A binder for this site on the sulfur transfer protein SirA from Megamonas faces a mixed surface. Along one helix and its surroundings, greasy side chains lie next to hydroxyl groups and charges of both signs. Covering the greasy ones is generally favorable, but any polar group cut off from water in the process needs a new partner.

Target sequence: MEILDARGLSCPEPVIMLSKAMMSKENKYQMIVDSPTAKENVSNYGKKQGYNVNITEQNGEYTLTFTK

The starting design is a helical minibinder of 83 residues: PSEEELIREELEREIRKMLERLKEKFGLSPEQVERLYRQVRRYVEEAIEEGFSEEQLRDFLEVIYDTFENELREHPFYFRLAG

Folding the sequences together gives this model.
Amino acid sequence: MEILDARGLSCPEPVIMLSKAMMSKENKYQMIVDSPTAKENVSNYGKKQGYNVNITEQNGEYTLTFTK
Amino acid sequence: PSEEELIREELEREIRKMLERLKEKFGLSPEQVERLYRQVRRYVEEAIEEGFSEEQLRDFLEVIYDTFENELREHPFYFRLAG
Repeated sequence: MEILDARGLSCPEPVIMLSKAMMSKENKYQMIVDSPTAKENVSNYGKKQGYNVNITEQNGEYTLTFTK
Repeated sequence: PSEEELIREELEREIRKMLERLKEKFGLSPEQVERLYRQVRRYVEEAIEEGFSEEQLRDFLEVIYDTFENELREHPFYFRLAG
């Protein structure tokens, strides 16, 4: 399916988007955000849901990969 | 009334209760409460359209509450505007 695109969204929108996606209970999700605050918030949420979180940064954008 | 309408009415009450808790905890103004209400209502309406069960909607409201509480705690801007 694809990367969840939360660029341009202010808090709390990226966490809201991720939480809805995680209702499907899959073992991998990816999201891209464009602020350090959003990156921290979605990372913390993913960890709270039991996922390992890997973050890569390129050109001010953060790609988070959530795996179980 | 339809089952969907009954669920929406019950969720409306839960949303208002959630926002009252935030208002009291952080001293939000009526304008701030109304803005948050419109945001939460939009989130919940979209989730209903996506087919969330009642249990999923209740879990979602809890996530929304925790998210707003963290934002208000970490962003004094919201706190000062509530004064």

Every structure and binding effect described here comes from computation, not from measurement. Each mutant is made from the best design so far and compared with it.

Val63, on the binder's third helix, rests against target Tyr45. How does changing Val63 to Asn affect binding?

Result: It boosts predicted binding, and the change is kept. Asn63 hydrogen-bonds to target Ser19, which suggests that a polar side chain suits a position within reach of the target's hydroxyl groups.

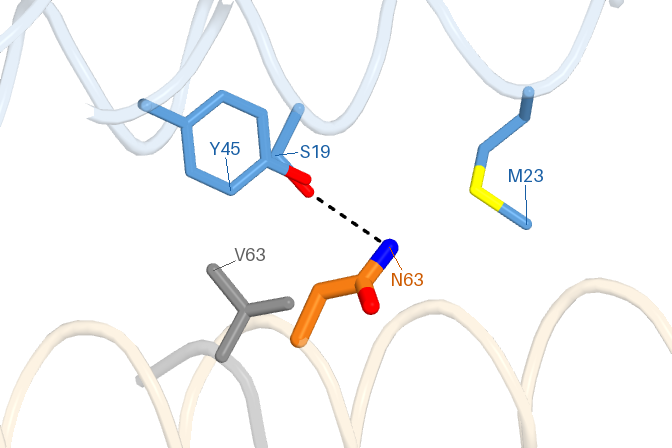
Val63 to Asn, with the old side chain in gray, the new one in orange, and target Ser19, Met23 and Tyr45 in blue. Throughout, dashed lines are the polar contacts of just the one model drawn; only those that persist from model to model count as bonds in the text.

Phe52, in the loop between the binder's second and third helices, touches target Lys20 and Met23. Is the Phe52 to Leu mutant likely to gain or lose affinity?

Result: It is predicted to gain affinity, and Leu52 is carried forward. Leucine touches only Met23, while binder Gln56 now lies against that methionine and hydrogen-bonds to its backbone. The smaller nonpolar side chain may let this end of the binder settle closer.

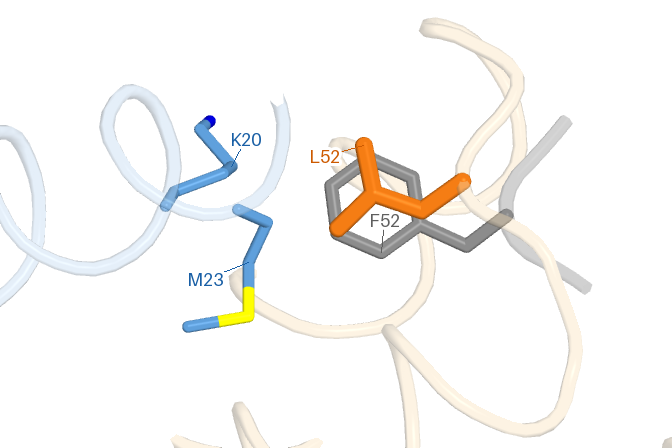
Phe52 to Leu, beside target Lys20 and Met23.

Glu50, on the binder's second helix, lies along target Lys20 and forms a salt bridge with it, while Phe68, on the third, covers target Pro12. Does changing Glu50 to Leu and Phe68 to Ile raise or lower affinity?

Result: Predicted affinity falls sharply, and both changes are dropped. No reliable bound structure emerges. Losing the charge pair, the ring over the proline, or both could be responsible.

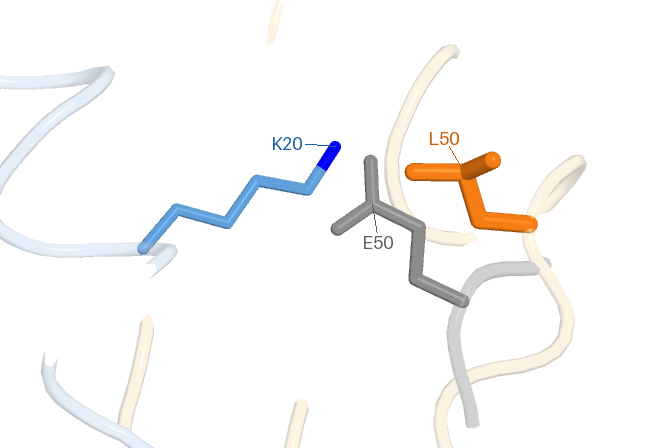
Glu50 to Leu, beside target Lys20.

On the binder's third helix, Phe60 sits among target Ile16, Ser19, Lys20 and Met23, and Glu71 touches target Pro12. Does changing Phe60 to Ala and Glu71 to Met leave binding intact?

Result: No, modelled binding is severely impaired, and neither change stays. The mutant cannot be placed on the target with confidence. Alanine probably leaves a hollow where the ring was, though its effect cannot be separated from that of Met71.

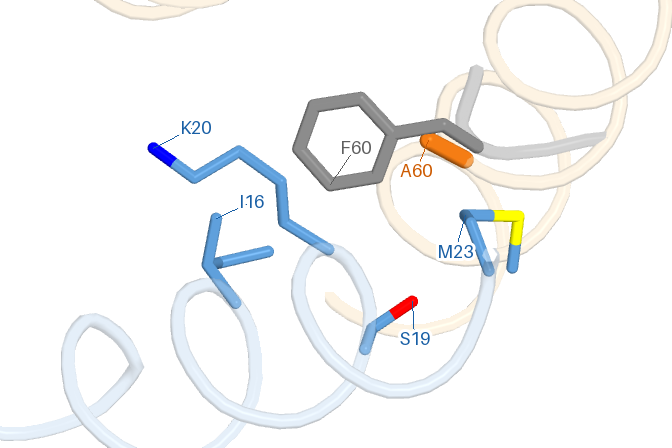
Phe60 to Ala, overlaid on the earlier design's pose, with target Ile16, Ser19, Lys20 and Met23.

Thr67, also on the binder's third helix, meets target Val15 and Ile16. What does Thr67 to Ile do to binding?

Result: It strengthens predicted binding and is kept. Ile67 retains both neighbors and also reaches target Tyr45. Like threonine, isoleucine branches close to the backbone, but it is larger and has no hydroxyl, which likely suits this greasy patch.

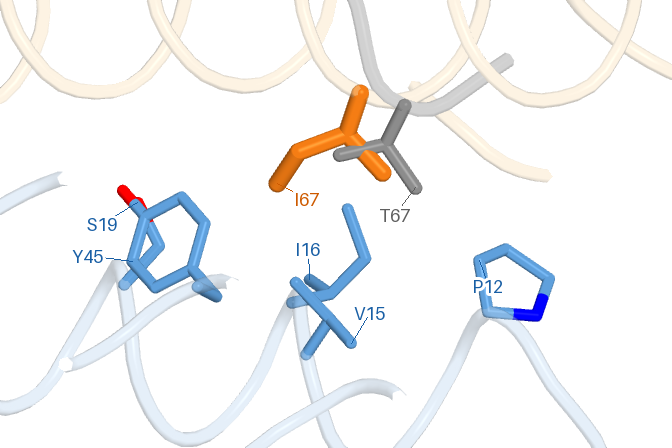
Thr67 to Ile, with target Pro12, Val15, Ile16, Ser19 and Tyr45.

Asp59, on the binder's third helix, only grazes target Met23. Is Asp59 to Ser likely to add affinity or cost it?

Result: Likely neither; predicted affinity holds, and Asp59 stays. Serine does rest against Met23, but that contact seems to add little.

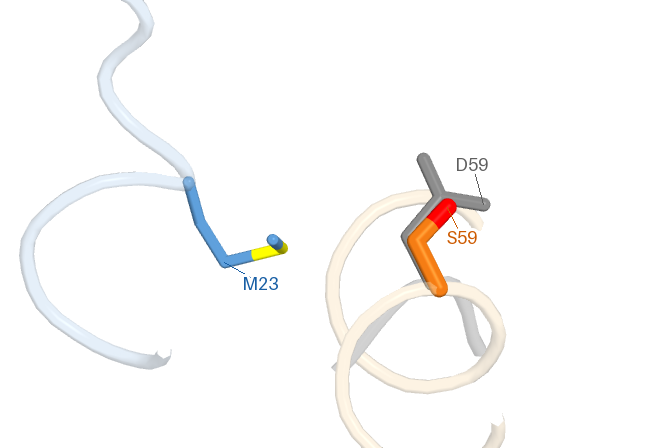
Asp59 to Ser, beside target Met23.

Val33, on the binder's second helix, has no lasting contact with the target. Does the Val33 to Ala mutant gain or lose affinity?

Result: Neither; computed affinity is about the same, and Val33 is retained. Alanine makes no lasting contact either, as fits a position away from the interface.

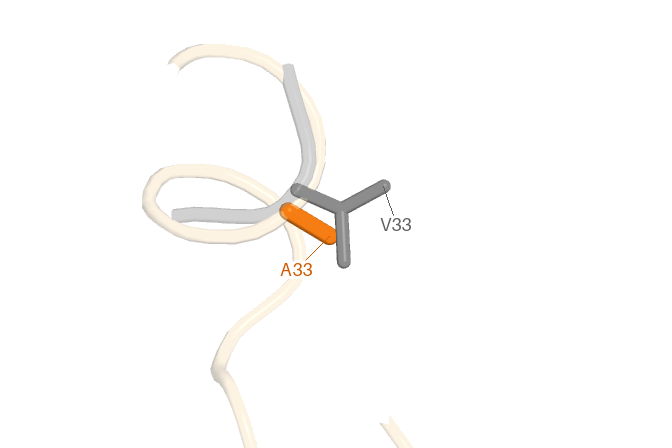
Val33 to Ala, with no target residue near enough to draw.

Tyr43, on the binder's second helix, lies against target Glu13 and Ile16 and hydrogen-bonds to the glutamate. Does Tyr43 to Lys leave binding intact?

Result: No, it greatly impairs predicted binding and is discarded. Lys43 touches Ile16 and forms a salt bridge with Glu13, but binder Arg42 loses its own bridge to that residue. Binder Phe60 also loses touch with target Ser19 and Met23, while binder Ile67 and Phe68 pick up target Pro12 and Ile16, respectively. The new charge pair appears merely to replace an old one while unsettling the packing.

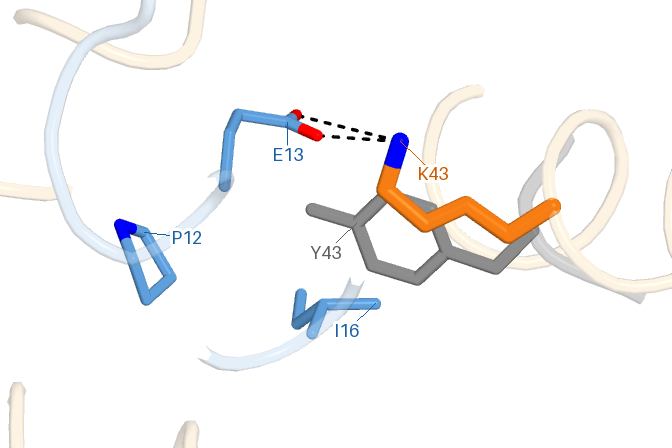
Tyr43 to Lys, with target Pro12, Glu13 and Ile16.

On the binder's third helix, Gln56 touches target Met23 and hydrogen-bonds to its backbone, and Ile64 meets target Ile16. How do Gln56 to Val and Ile64 to Tyr together affect binding?

Result: They badly erode predicted binding, and neither is kept. The bound arrangement is uncertain. Valine's side chain cannot form the hydrogen bond, and tyrosine may be too bulky beside Ile16, so either could contribute.

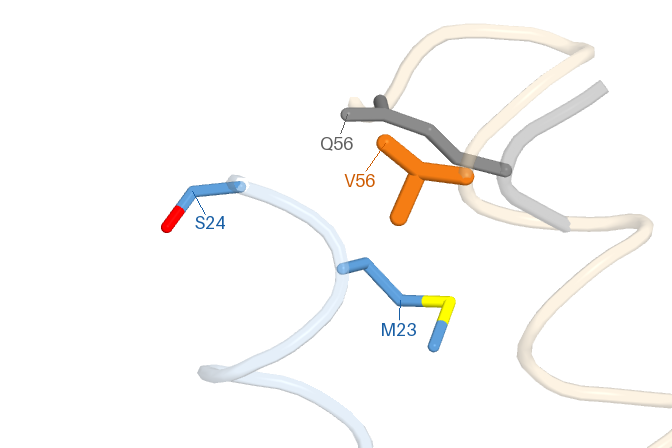
Gln56 to Val, overlaid on the earlier design's pose, with target Met23 and Ser24.

Glu46, on the binder's second helix, forms a salt bridge with target Lys20, and Asn63, on the third, hydrogen-bonds to target Ser19. Is a mutant with Glu46 to Asp and Asn63 to Gln likely to gain or lose affinity?

Result: It is expected to gain affinity, and both changes go forward. The shorter Asp46 scarcely reaches Lys20, while the longer Gln63 switches its hydrogen bond to target Tyr45. That bond may outweigh the lost salt bridge, but neither change is tested alone.

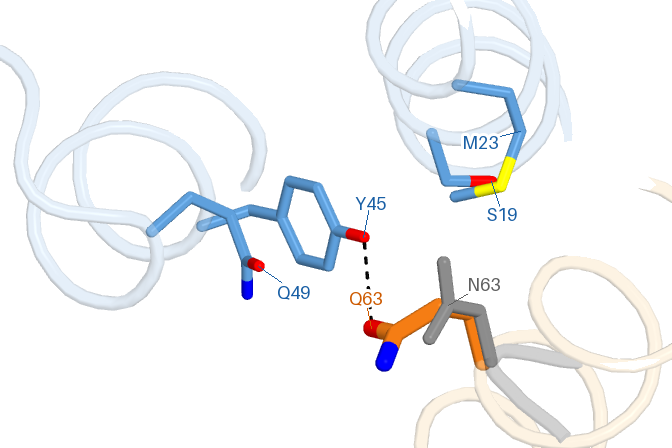
Asn63 to Gln, with target Ser19, Met23, Tyr45 and Gln49.

Binder Tyr43 still hydrogen-bonds to target Glu13 and lies against both it and Ile16. Does Tyr43 to Phe raise or lower affinity?

Result: It lowers predicted affinity, so tyrosine stays. Phenylalanine keeps both packing contacts but lacks the hydroxyl, which points to the hydrogen bond as useful in its own right.

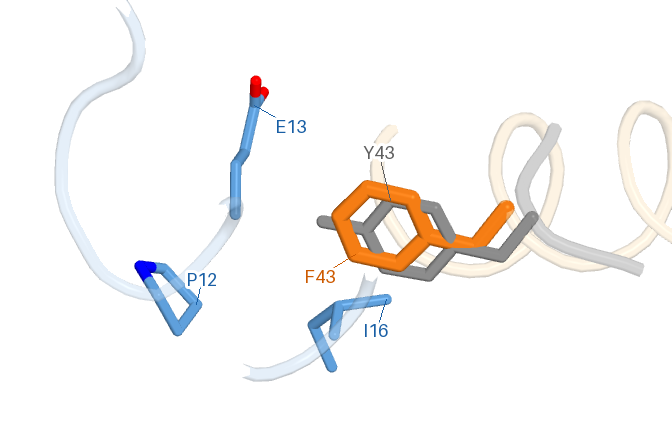
Tyr43 to Phe, with target Pro12, Glu13 and Ile16.

Leu52, in the binder's loop, leans on target Met23. Does binding hold up when Leu52 is changed to Asp?

Result: No, modelled binding is far weaker, and leucine remains. Asp52 forms a salt bridge with target Lys20 in place of the Met23 contact. Binder Glu50 stops lying along that lysine, binder Gln56 loses its bond to the Met23 backbone, and binder Phe60 parts from target Ser19. An added charge pair apparently cannot repay the loss of a nonpolar contact and the fit around it.

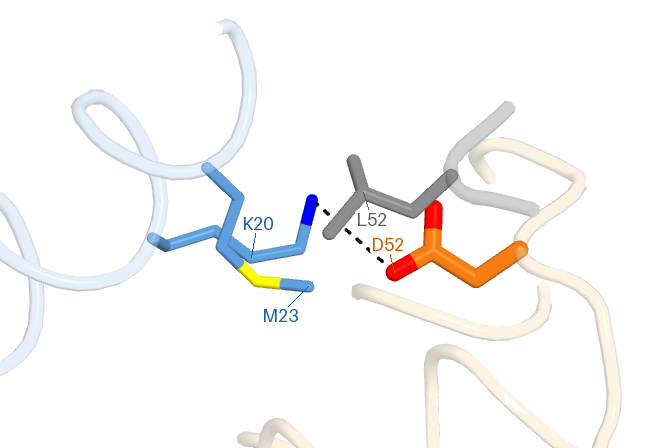
Leu52 to Asp, beside target Lys20 and Met23.

Tyr78, on the binder's fourth helix, just brushes target Cys11. How does Tyr78 to Trp alter binding?

Result: It leaves predicted binding much as it is and is not adopted. Tryptophan finds no steady partner on the target, so a larger ring seems to offer nothing at this fringe.

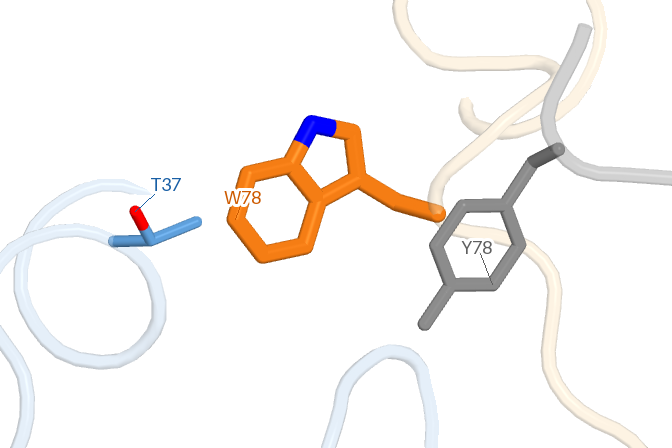
Tyr78 to Trp, with the old binder overlaid on the new pose, near target Thr37.

Binder Phe60 contacts target Ile16, Ser19, Lys20 and Met23, and binder Ile67 contacts target Val15, Ile16 and Tyr45. Is affinity likely to rise or fall with Phe60 to Tyr and Ile67 to Arg?

Result: It is predicted to fall steeply, and the pair is set aside. Tyr60 keeps the same neighbors, Arg67 trades Tyr45 for target Pro12, and binder Gln63 now touches target Ser19. These contacts alone do not explain so large a loss. Burying a hydroxyl, a charge or both against nonpolar surface is a plausible cause.

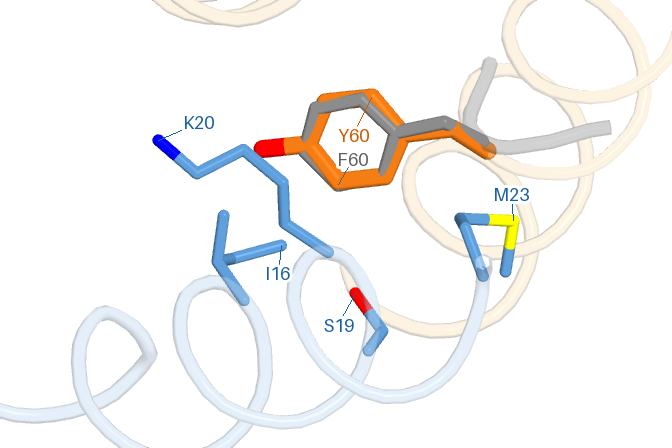
Phe60 to Tyr, with target Ile16, Ser19, Lys20 and Met23.

Binder Asp59 remains in only glancing contact with target Met23. Does the Asp59 to Ala mutant gain or lose affinity?

Result: Neither; predicted affinity is essentially conserved, and Asp59 stays. Alanine, like serine, rests against Met23, suggesting that neither the charge nor this small contact matters much.

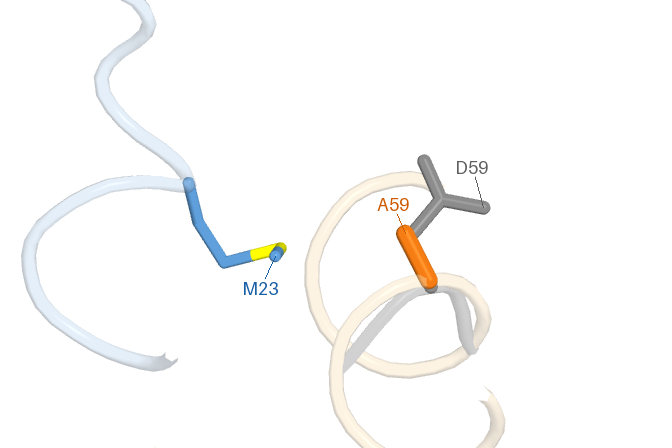
Asp59 to Ala, beside target Met23.

Binder Phe60 spans target Ile16, Ser19, Lys20 and Met23, while binder Glu71 now only skims target Cys11. Do Phe60 to Leu and Glu71 to Asn leave binding intact?

Result: No, computed binding suffers heavily, and both are rejected. There is no dependable model of the complex. Since Glu71 contributes so little contact, the lost ring is the likelier cause, although a paired change cannot establish that.

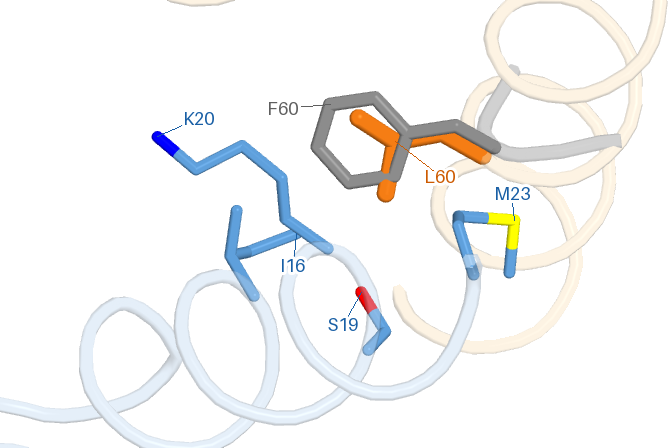
Phe60 to Leu, overlaid on the earlier design's pose, with target Ile16, Ser19, Lys20 and Met23.

Ile64, on the binder's third helix, sits against target Ile16. What does Ile64 to Phe do to binding?

Result: It severely erodes predicted binding, so isoleucine is retained. No trustworthy bound position is found. Phenylalanine is also nonpolar, so size or shape is the probable trouble, in keeping with the earlier mutant that carries tyrosine here.

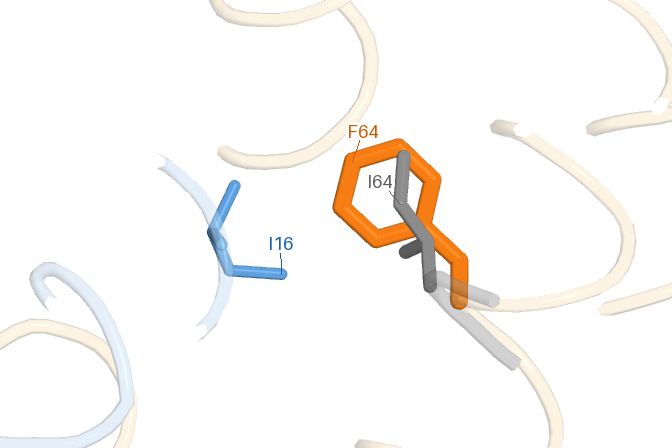
Ile64 to Phe, overlaid on the earlier design's pose, beside target Ile16.

The best design overall carries Glu46 to Asp, Phe52 to Leu, Val63 to Gln (by way of Asn) and Thr67 to Ile. It is predicted to bind far better than the starting design, and its interface is modelled with confidence.

Final sequence: PSEEELIREELEREIRKMLERLKEKFGLSPEQVERLYRQVRRYVEDAIEEGLSEEQLRDFLEQIYDIFENELREHPFYFRLAG

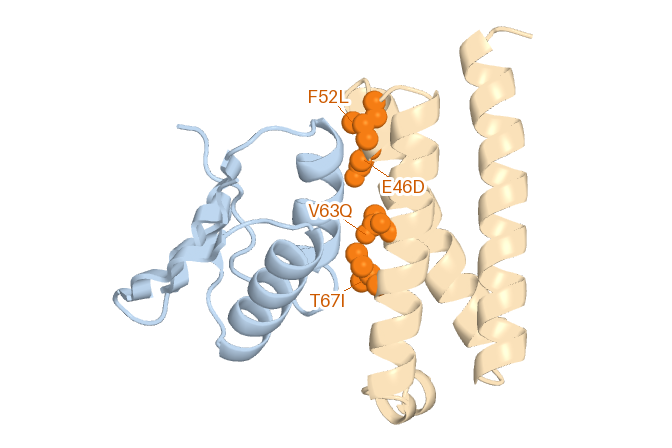
The final complex, with the target in pale blue, the binder in pale orange and the side chains that differ from the start as orange spheres.

The predictions favor a closely fitted nonpolar center on the binder's third helix. Phe60 spreads its ring across target Ile16, Ser19, Lys20 and Met23, Ile64 meets target Ile16, Ile67 covers target Val15, Ile16 and Tyr45, and Phe68 caps target Pro12. In the binder's loop, leucine at 52 suits target Met23 better than a ring or an acid does. The case for Phe60 and Phe68 is less direct, since each is only changed alongside another residue.

Around that center, the predictions favor well-placed polar partners. Binder Arg42 and the hydroxyl of Tyr43 engage target Glu13, and binder Glu50 pairs with target Lys20, which also rests against binder Ala47. Binder Gln56 bonds to the backbone of target Met23, and an amide at binder position 63 reaches a target hydroxyl, that of Tyr45 in the final design.

On the binder, the predictions argue against aromatic bulk at 64, against charges at 43 or 52 that gain a salt bridge at the expense of neighboring contacts and, more tentatively, against shrinking Phe60 or adding polarity to the center. The changes tried at 33, 59 and 78 make little predicted difference.